Student: The target is V-type ATP synthase subunit F from Desulfurococcales: MTAIKEEKVLVIGDPAICLIGAAAGSDFYIFRDNCEELLNYIRENIGIYGVYIVSRNVINKCKDISSELNKLDALIVIIDSPETLKKIKPKEYYEELMMKYVGMKINL

The starting antibody Fv is: VH: EVQLVESGGGLVQPDGSLRLSCAVSGYTFKSLDYLNWIRQTPGKGLEWVASVSGSGGISYNPSVKGRITISRDGSKNTFYLQMNSLRAEDTAVYYCAKGYLIGDDLPLDVWGQGTLVTVSS VL: DIQLTQSPSSLSASVGDRVTITCRASKSIISYGKLEINWYQQKPGRAPKLLIYATDILESGVPSRFSGSGSGTHFTLTISSLQPEDFATYYCQQYHNNIITFGQGTKVEIK

Folding the sequences together gives this model.
């Protein structure tokens, strides 16, 4: 668990994935189908997060989010919808995702 | 506006050497950005050659390892592809392309215009 | 290494047709990571242009008639209503274990 302590993580998605992220110590943003509101939040918080975990449906709806996040020196991780996560163990999935992507950023 | 411009292509004899350059403007590479060299033979498809990340990580296509070296200059705005022991099959248009890591994916979102390398027989 | 095979190698179609191009991967990724496919359009004498990344996400500025789908080893690019400017060669691409590979391309020609 030590690698997560040095990177601030923002989870962007629906309440279910945000709850999982909060339980693991991440900050979160509950997407409310308003892309401009999300873009403003990202811009207001530049420099805070080293990892952004973003639900696929958010990126699909808000085409400018990938462009805005790519301007940041941060790792962007795409996470599947809660419907997909119900078919697997959500906590183990989140932990493996953090190990994979946070560990990779440290080894770069 | 992000732009990539290749240069250094031309006619070269077999077993010769050539250094290609990729000049980047309008963008500062981040640690998770990649500069990639992709080549295309006339009438054929695209083949990845080499990549370097903003953090300095380097990868090569196994088919060219040992003959080709990717590098970045000290100003960090120019990338190079040094090609040695050139063969007829190295004749291609060489593109540089910017990619960025997102999830498990590396899309190549900005491409240069390409530079032609011809290895004569 | 993951090899990509596109089908068909070429096709002829009329303006307004629905066109589907398939990209098949030689193997899949079984764990929580997954194989994603990017799609490119290339016109003669020009560099490739990114259309779709992460399998189904449309690149900014790309017309909505383009869409992508798929999972595992089977992926598709669909053009819902072919336009005159869509006659080009299309490539799929993947990234896995620091290796980039492309499909062999699919040429779309006007009938």
């Amino acid at each position: 668990m030590t690698a997560i302590k040095e990177e601030k993580v923002l989870v962007i998605g629906d309440p279910a994935i945000c709850l999982i992220g909060a339980a693991a110590g991440s900050d979160f943003y509950i997407f409310r189908d308003n892309c401009e509101e999300l873009l403003n939040y990202i811009r207001e918080n530049i420099g805070i997060y080293g990892v952004y975990i973003v639900s696929r449906n958010v990126i699909n709806k808000c085409k400018d989010i990938s462009s805005e996040l790519n301007k940041l020196d941060a790792l962007i991780v795409i996470i599947d919808s809660p419907e997909t996560l119900k078919k697997i163990k959500p906590k183990e999935y989140y932990e493996e995702l953090m190990m994979k992507y946070v560990g990779m950023k440290i080894n770069l | 506006e992000v732009q990539l411009v290749e240069s250094g292509g031309g006619l070269v004899q077999p077993d010769g050497s050539l250094r290609l350059s990729c000049a980047v403007s309008g963008y500062t590479f981040k640690s998770l950005d990649y500069l990639n060299w992709i080549r295309q033979t006339p009438g054929k498809g695209l083949e990845w050659v080499a990549s370097v990340s903003g953090s300095g990580g380097i990868s090569y296509n196994p088919s060219v390892k040992g003959r080709i070296t990717i590098s970045r200059d000290g100003s960090k705005n120019t990338f190079y592809l040094q090609m040695n022991s050139l063969r007829a099959e190295d004749t291609a248009v060489y593109y540089c392309a910017k990619g960025y890591l997102i999830g498990d994916d590396l899309p190549l979102d900005v491409w240069g215009q390409g530079t032609l390398v011809t290895v004569s027989s | 290494d993951i090899q990509l095979t596109q089908s068909p190698s070429s096709l002829s179609a009329s303006v307004g047709d629905r066109v589907t191009i398939t990209c098949r991967a030689s193997k899949s990724i079984i764990s929580y990571g997954k194989l994603e496919i990017n799609w490119y359009q290339q016109k003669p004498g020009r560099a490739p242009k990114l259309l779709i990344y992460a399998t189904d996400i449309l690149e900014s500025g790309v017309p909505s008639r383009f869409s992508g789908s798929g999972s595992g080893t089977h992926f598709t690019l669909t053009i819902s209503s072919l336009q005159p400017e869509d006659f080009a060669t299309y490539y799929c691409q993947q990234y896995h274990n620091n290796i980039i590979t492309f499909g062999q391309g699919t040429k779309v020609e006007i009938k």

Tutor: All structures and binding changes here are computed predictions, unconfirmed by measurement.

Student: Take H:K30→R + H:L32→W + L:Y53→T, numbering each chain sequentially. H:K30 rests against target K71 and D73, H:L32 against target L75 and L108, and L:Y53 hydrogen-bonds to target S66. Should this variant bind worse than the start?

Tutor: No, it is predicted to bind about equally, so the start remains the incumbent. H:R30 bonds to the backbone of target L72, and H:W32 covers target D73, A74 and L75. L:T53 loses the S66 bond, while elsewhere one hydrogen bond forms and another breaks. Gains and losses may cancel.

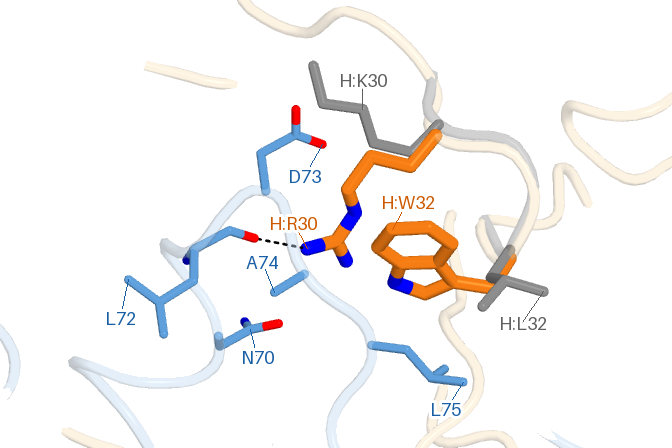
H:K30→R + H:L32→W overlaid near target L72 to L75, with old side chains gray, new ones orange and target residues blue. Throughout, dashed lines are the polar contacts of just the one model drawn; only those that persist from model to model count as bonds in the text.

Student: H:G103 pairs backbone to backbone with target I76, H:D104 engages target K100 and Y101, and L:D56 forms a salt bridge with target R56. Does H:G103→K + H:D104→S + L:D56→R compromise binding?

Tutor: Yes, predicted binding is far worse, and no reliable pose emerges. Removing two acidic partners of basic target residues while adding two positive charges plausibly turns attraction into repulsion.

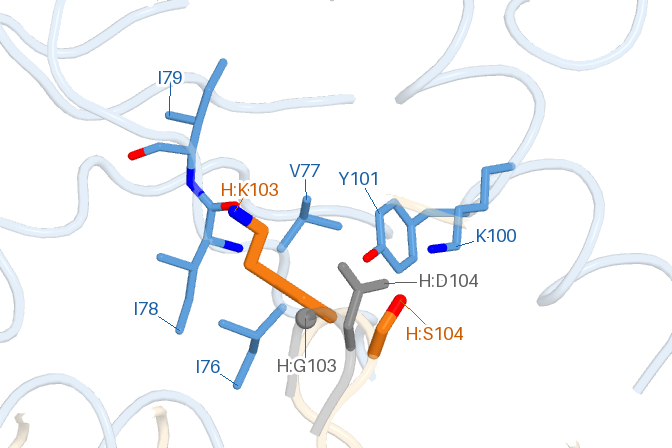
H:G103→K + H:D104→S on the earlier pose, near target I76, K100 and Y101.

Student: Does H:Y100→F + H:P107→L + L:H96→Y make the binder stickier? Only H:Y100 has a steady contact, against target N70.

Tutor: Yes, it is predicted to be stickier and becomes the incumbent. H:F100 still meets N70, so that contact needs no hydroxyl, and the other two remain without steady partners. H:Y27 and the H:L32 backbone gain hydrogen bonds to target N70 and D73 respectively, while H:D104 loses its bond to target Y101. The loops may settle better, but no single swap can take credit.

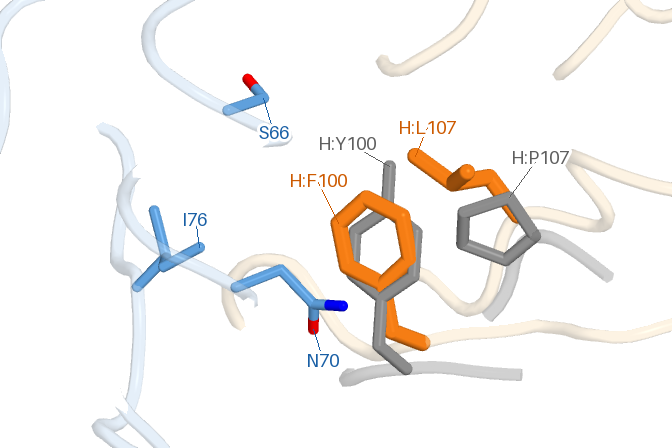
H:Y100→F + H:P107→L with target S66, N70 and I76.

Student: H:S31 hydrogen-bonds to target D73, H:D33 to target N70, and L:D56 pairs with target R56. Should H:S31→R + H:D33→V + L:D56→G bind worse than the incumbent?

Tutor: Yes, the prediction is worse. H:R31 gains a salt bridge to D73, but H:V33 lets go of N70 and L:G56 only grazes target N60. The new charge pair apparently cannot repay the loss of two acidic contacts.

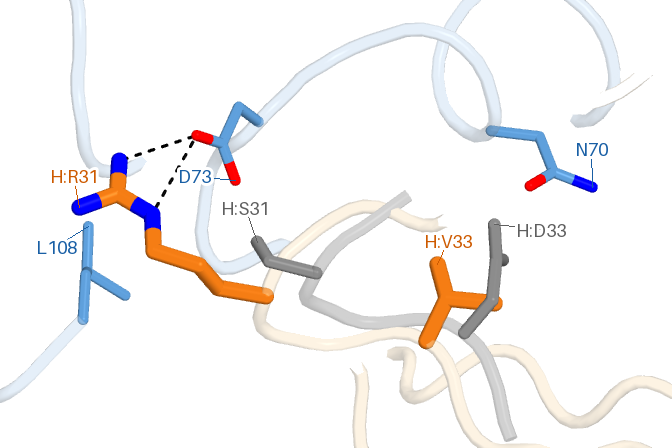
H:S31→R + H:D33→V with target N70, D73 and L108.

Student: Does H:S31→Y + H:I102→S compromise binding? The serine bonds to target D73, and the isoleucine nestles against target I76 and I78.

Tutor: Yes, severely in the prediction, which yields no dependable pose. Serine is probably too small and polar for that hydrophobic patch, and tyrosine may be too long to preserve the side-chain bond to D73.

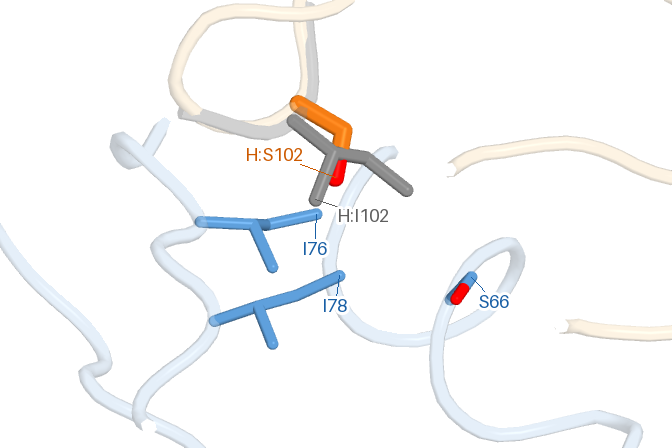
H:I102→S on the earlier pose, near target S66, I76 and I78.

Student: H:F100 leans on target N70, and the L:A54 backbone bonds to target R56. Does H:F100→N + L:A54→W make the binder stickier?

Tutor: No, it is modelled as less sticky, in a different pose. H:N100 has no stable contact, and L:W54 lies against target K63. Losing one ring and adding a bulky one elsewhere may unseat the binder.

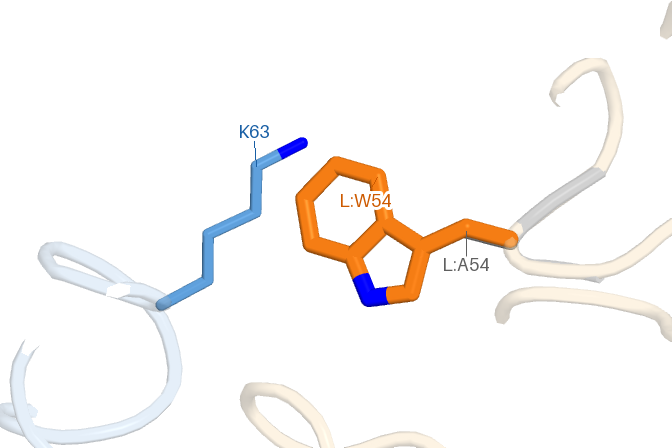
L:A54→W near target K63, with the old binder overlaid on the new pose.

Student: Should H:K98→L + L:K34→V + L:I57→Q bind worse? H:K98 brushes target N70, L:K34 pairs with target D80 close to the like-charged R56, and L:I57 touches target R56 and I59.

Tutor: Yes, it is expected to bind far worse. With no trustworthy pose the cause is uncertain, but losing the D80 salt bridge may cost more than easing repulsion from R56 saves.

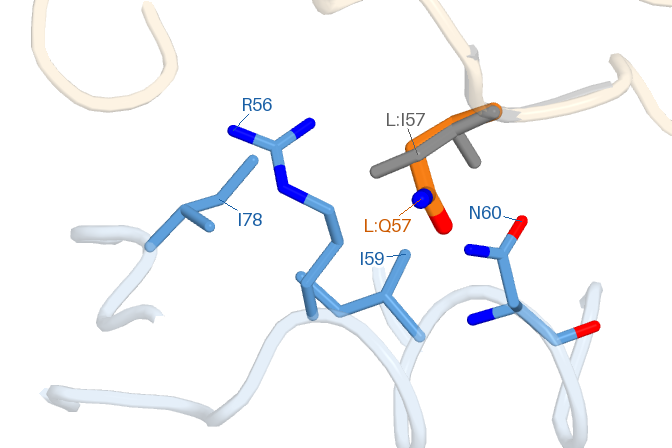
L:I57→Q on the earlier pose, near target R56, I59 and N60.

Student: H:F100 contacts target N70, and H:I102 contacts target I76 and I78. Does H:F100→L + H:I102→F compromise binding?

Tutor: Yes, computed binding weakens and the pose changes. H:L100 has no steady partner, while H:F102 ends up against target K63. Both positions stay hydrophobic, which suggests that shape matters too.

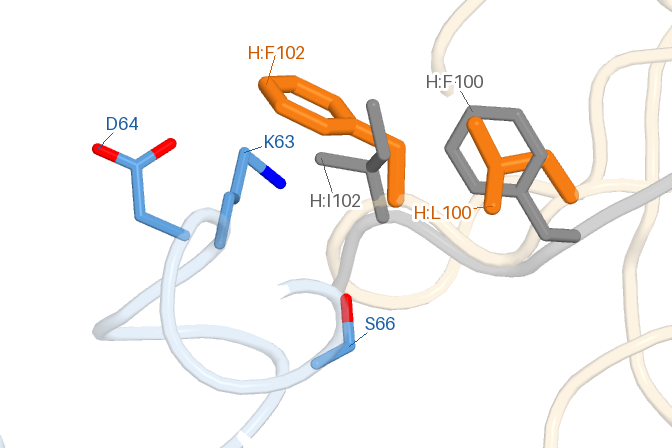
H:F100→L + H:I102→F overlaid on the new pose, near target K63, D64 and S66.

Student: Does H:D33→T + H:G103→Y make it stickier? The aspartate bonds to target N70, and the glycine to the backbone of target I76.

Tutor: No, it is predicted to be far less sticky. H:Y103 keeps the backbone bond and adds contacts with target V77 and L97, while H:T33 only skims target N70 and D73, and H:K30 leaves target K71. These contacts do not explain so large a drop.

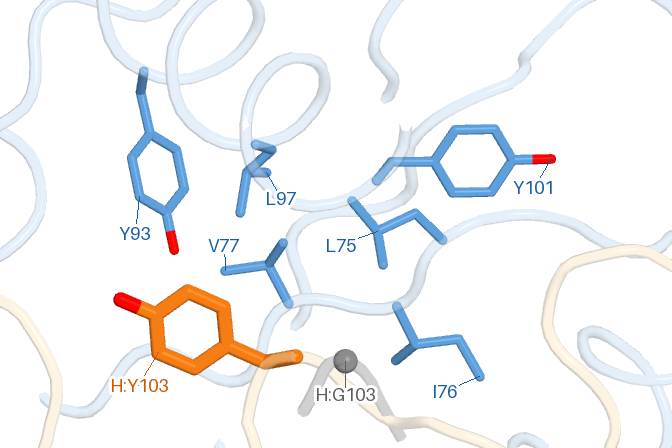
H:G103→Y with target I76, V77 and L97.

Student: L:D56 pairs with target R56, while L:L58 lightly touches target N60 and K63. Should L:D56→I + L:L58→I bind worse?

Tutor: Yes, far worse by prediction, with no convincing pose. The likelier cause is putting a hydrocarbon where an acid balances R56, although neither swap is tested alone.

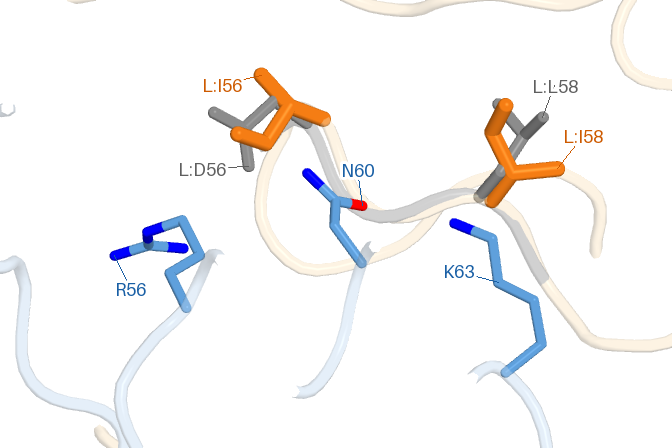
L:D56→I + L:L58→I with target R56, N60 and K63.

Student: Does H:S31→P + H:I102→L + H:D104→T compromise binding? In order, the old residues bond to target D73, cover target I76 and I78, and pair with target K100.

Tutor: Yes, predicted binding falls sharply, and the pose is unresolved. Proline lacks serine's hydroxyl and backbone NH, leucine branches differently, and threonine has no charge. Any of these could contribute.

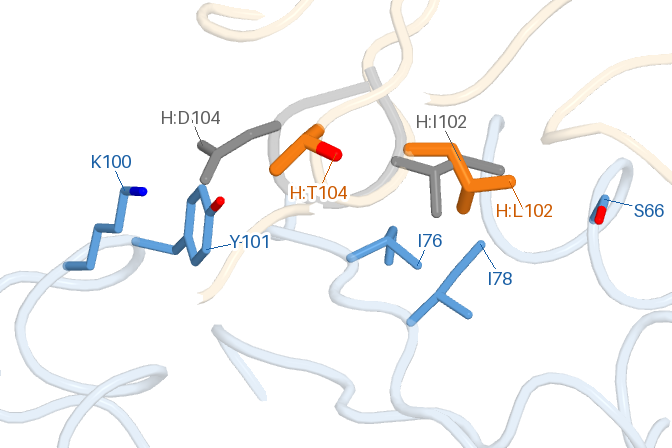
H:I102→L + H:D104→T with target I76, I78, K100 and Y101.

Student: H:G103 bonds to the backbone of target I76, and L:D56 bridges to target R56. Does H:G103→I + L:D56→W make the binder stickier?

Tutor: No, it is computed to be much less sticky, without a credible pose. A branched side chain may hinder the backbone pairing, and tryptophan cannot replace the negative charge.

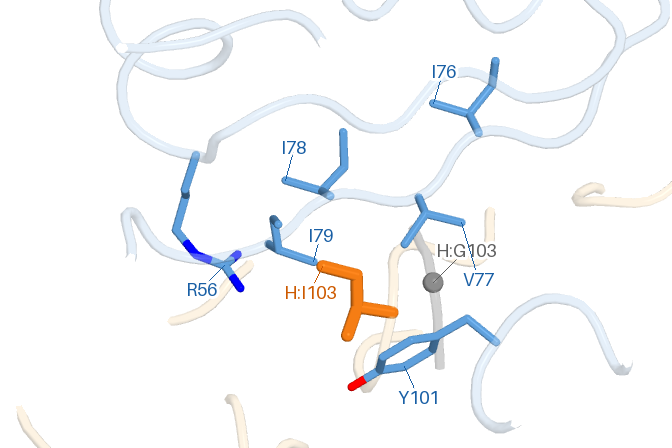
H:G103→I with target I76, V77, I78 and Y101.

Student: Should H:L32→R + H:D105→S bind worse? H:L32 touches target A74 and L75 and bonds through its backbone to target D73, while H:D105 has no steady contact.

Tutor: No, it is predicted to bind better and becomes the incumbent. H:R32 keeps those contacts and adds a bond to the D73 backbone, and H:D104 regains its bond to target Y101. Arginine may suit this site because its stem packs like leucine while its tip donates hydrogen bonds, though H:S105 could also help by repositioning its neighbour.

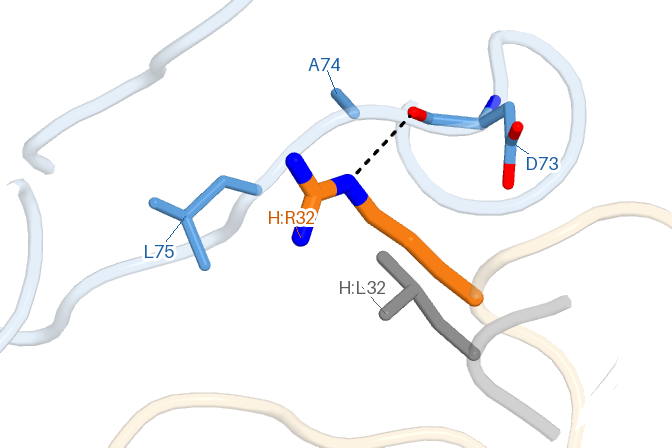
H:L32→R with target D73, A74 and L75.

Student: Does H:G57→S + L:I100→V compromise binding? Neither old residue consistently touches the target.

Tutor: No, predicted binding roughly matches the incumbent, which stays. Neither new residue makes a steady contact, so these modest changes probably leave the interface alone.

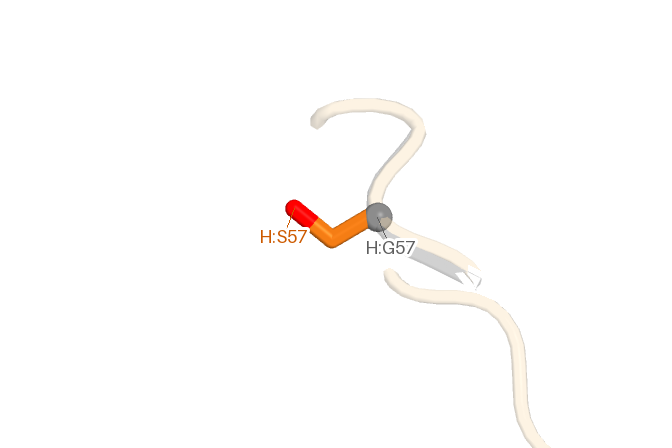
H:G57→S, with no target residue close enough to draw.

Student: Does L:I30→S + L:I57→S make the binder stickier? L:I30 has no stable partner, and L:I57 sits against target I59 and N60.

Tutor: Yes, it is predicted to be stickier and takes over as incumbent. L:S57 and L:D56 now hydrogen-bond to N60, L:E59 bonds to target S66, and H:I102 reaches target L69. H:Y27 and H:D33 lose their bonds to target N70, and H:R32 loses its added bond. A small polar residue may fit better beside N60, but the two swaps are not separated.

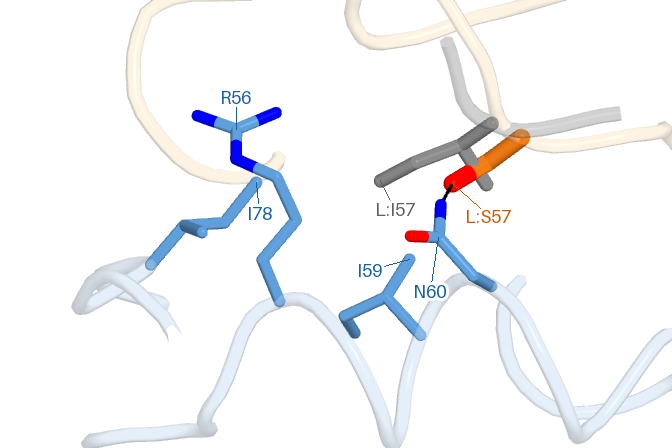
L:I57→S with target R56, I59 and N60.

Student: Which design is best overall?

Tutor: This incumbent, which is predicted to bind far better than the start. It carries H:L32→R + H:Y100→F + H:D105→S + H:P107→L + L:I30→S + L:I57→S + L:H96→Y.

Its sequence is: VH: EVQLVESGGGLVQPDGSLRLSCAVSGYTFKSRDYLNWIRQTPGKGLEWVASVSGSGGISYNPSVKGRITISRDGSKNTFYLQMNSLRAEDTAVYYCAKGFLIGDSLLLDVWGQGTLVTVSS VL: DIQLTQSPSSLSASVGDRVTITCRASKSISSYGKLEINWYQQKPGRAPKLLIYATDSLESGVPSRFSGSGSGTHFTLTISSLQPEDFATYYCQQYYNNIITFGQGTKVEIK

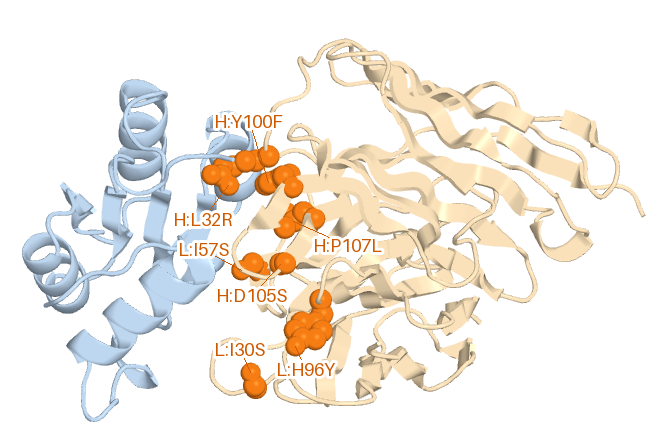
The final complex, with the target pale blue, the binder pale orange and changed side chains as orange spheres.

Student: What does this target want from a binder?

Tutor: At the target's I76 to I78 strand, the predictions favor isoleucine at H:102 for hydrophobic packing and glycine at H:103 for backbone pairing. Around them, they favor aromatic H:F100 against target N70, H:D104 bonding to target Y101, and small polar H:S31 with long H:R32 at target D73.

On the light chain, they favor acids around target R56, with L:E36 supplying the final salt bridge, and basic L:K34 opposite target D80. L:D56 and L:S57 provide hydrogen bonds to target N60.

They disfavor variants that remove the acid at L:56, H:33 or H:104, reshape H:I102, or add bulk at H:103 or L:54. Since every variant combines swaps, each single-position preference remains an inference.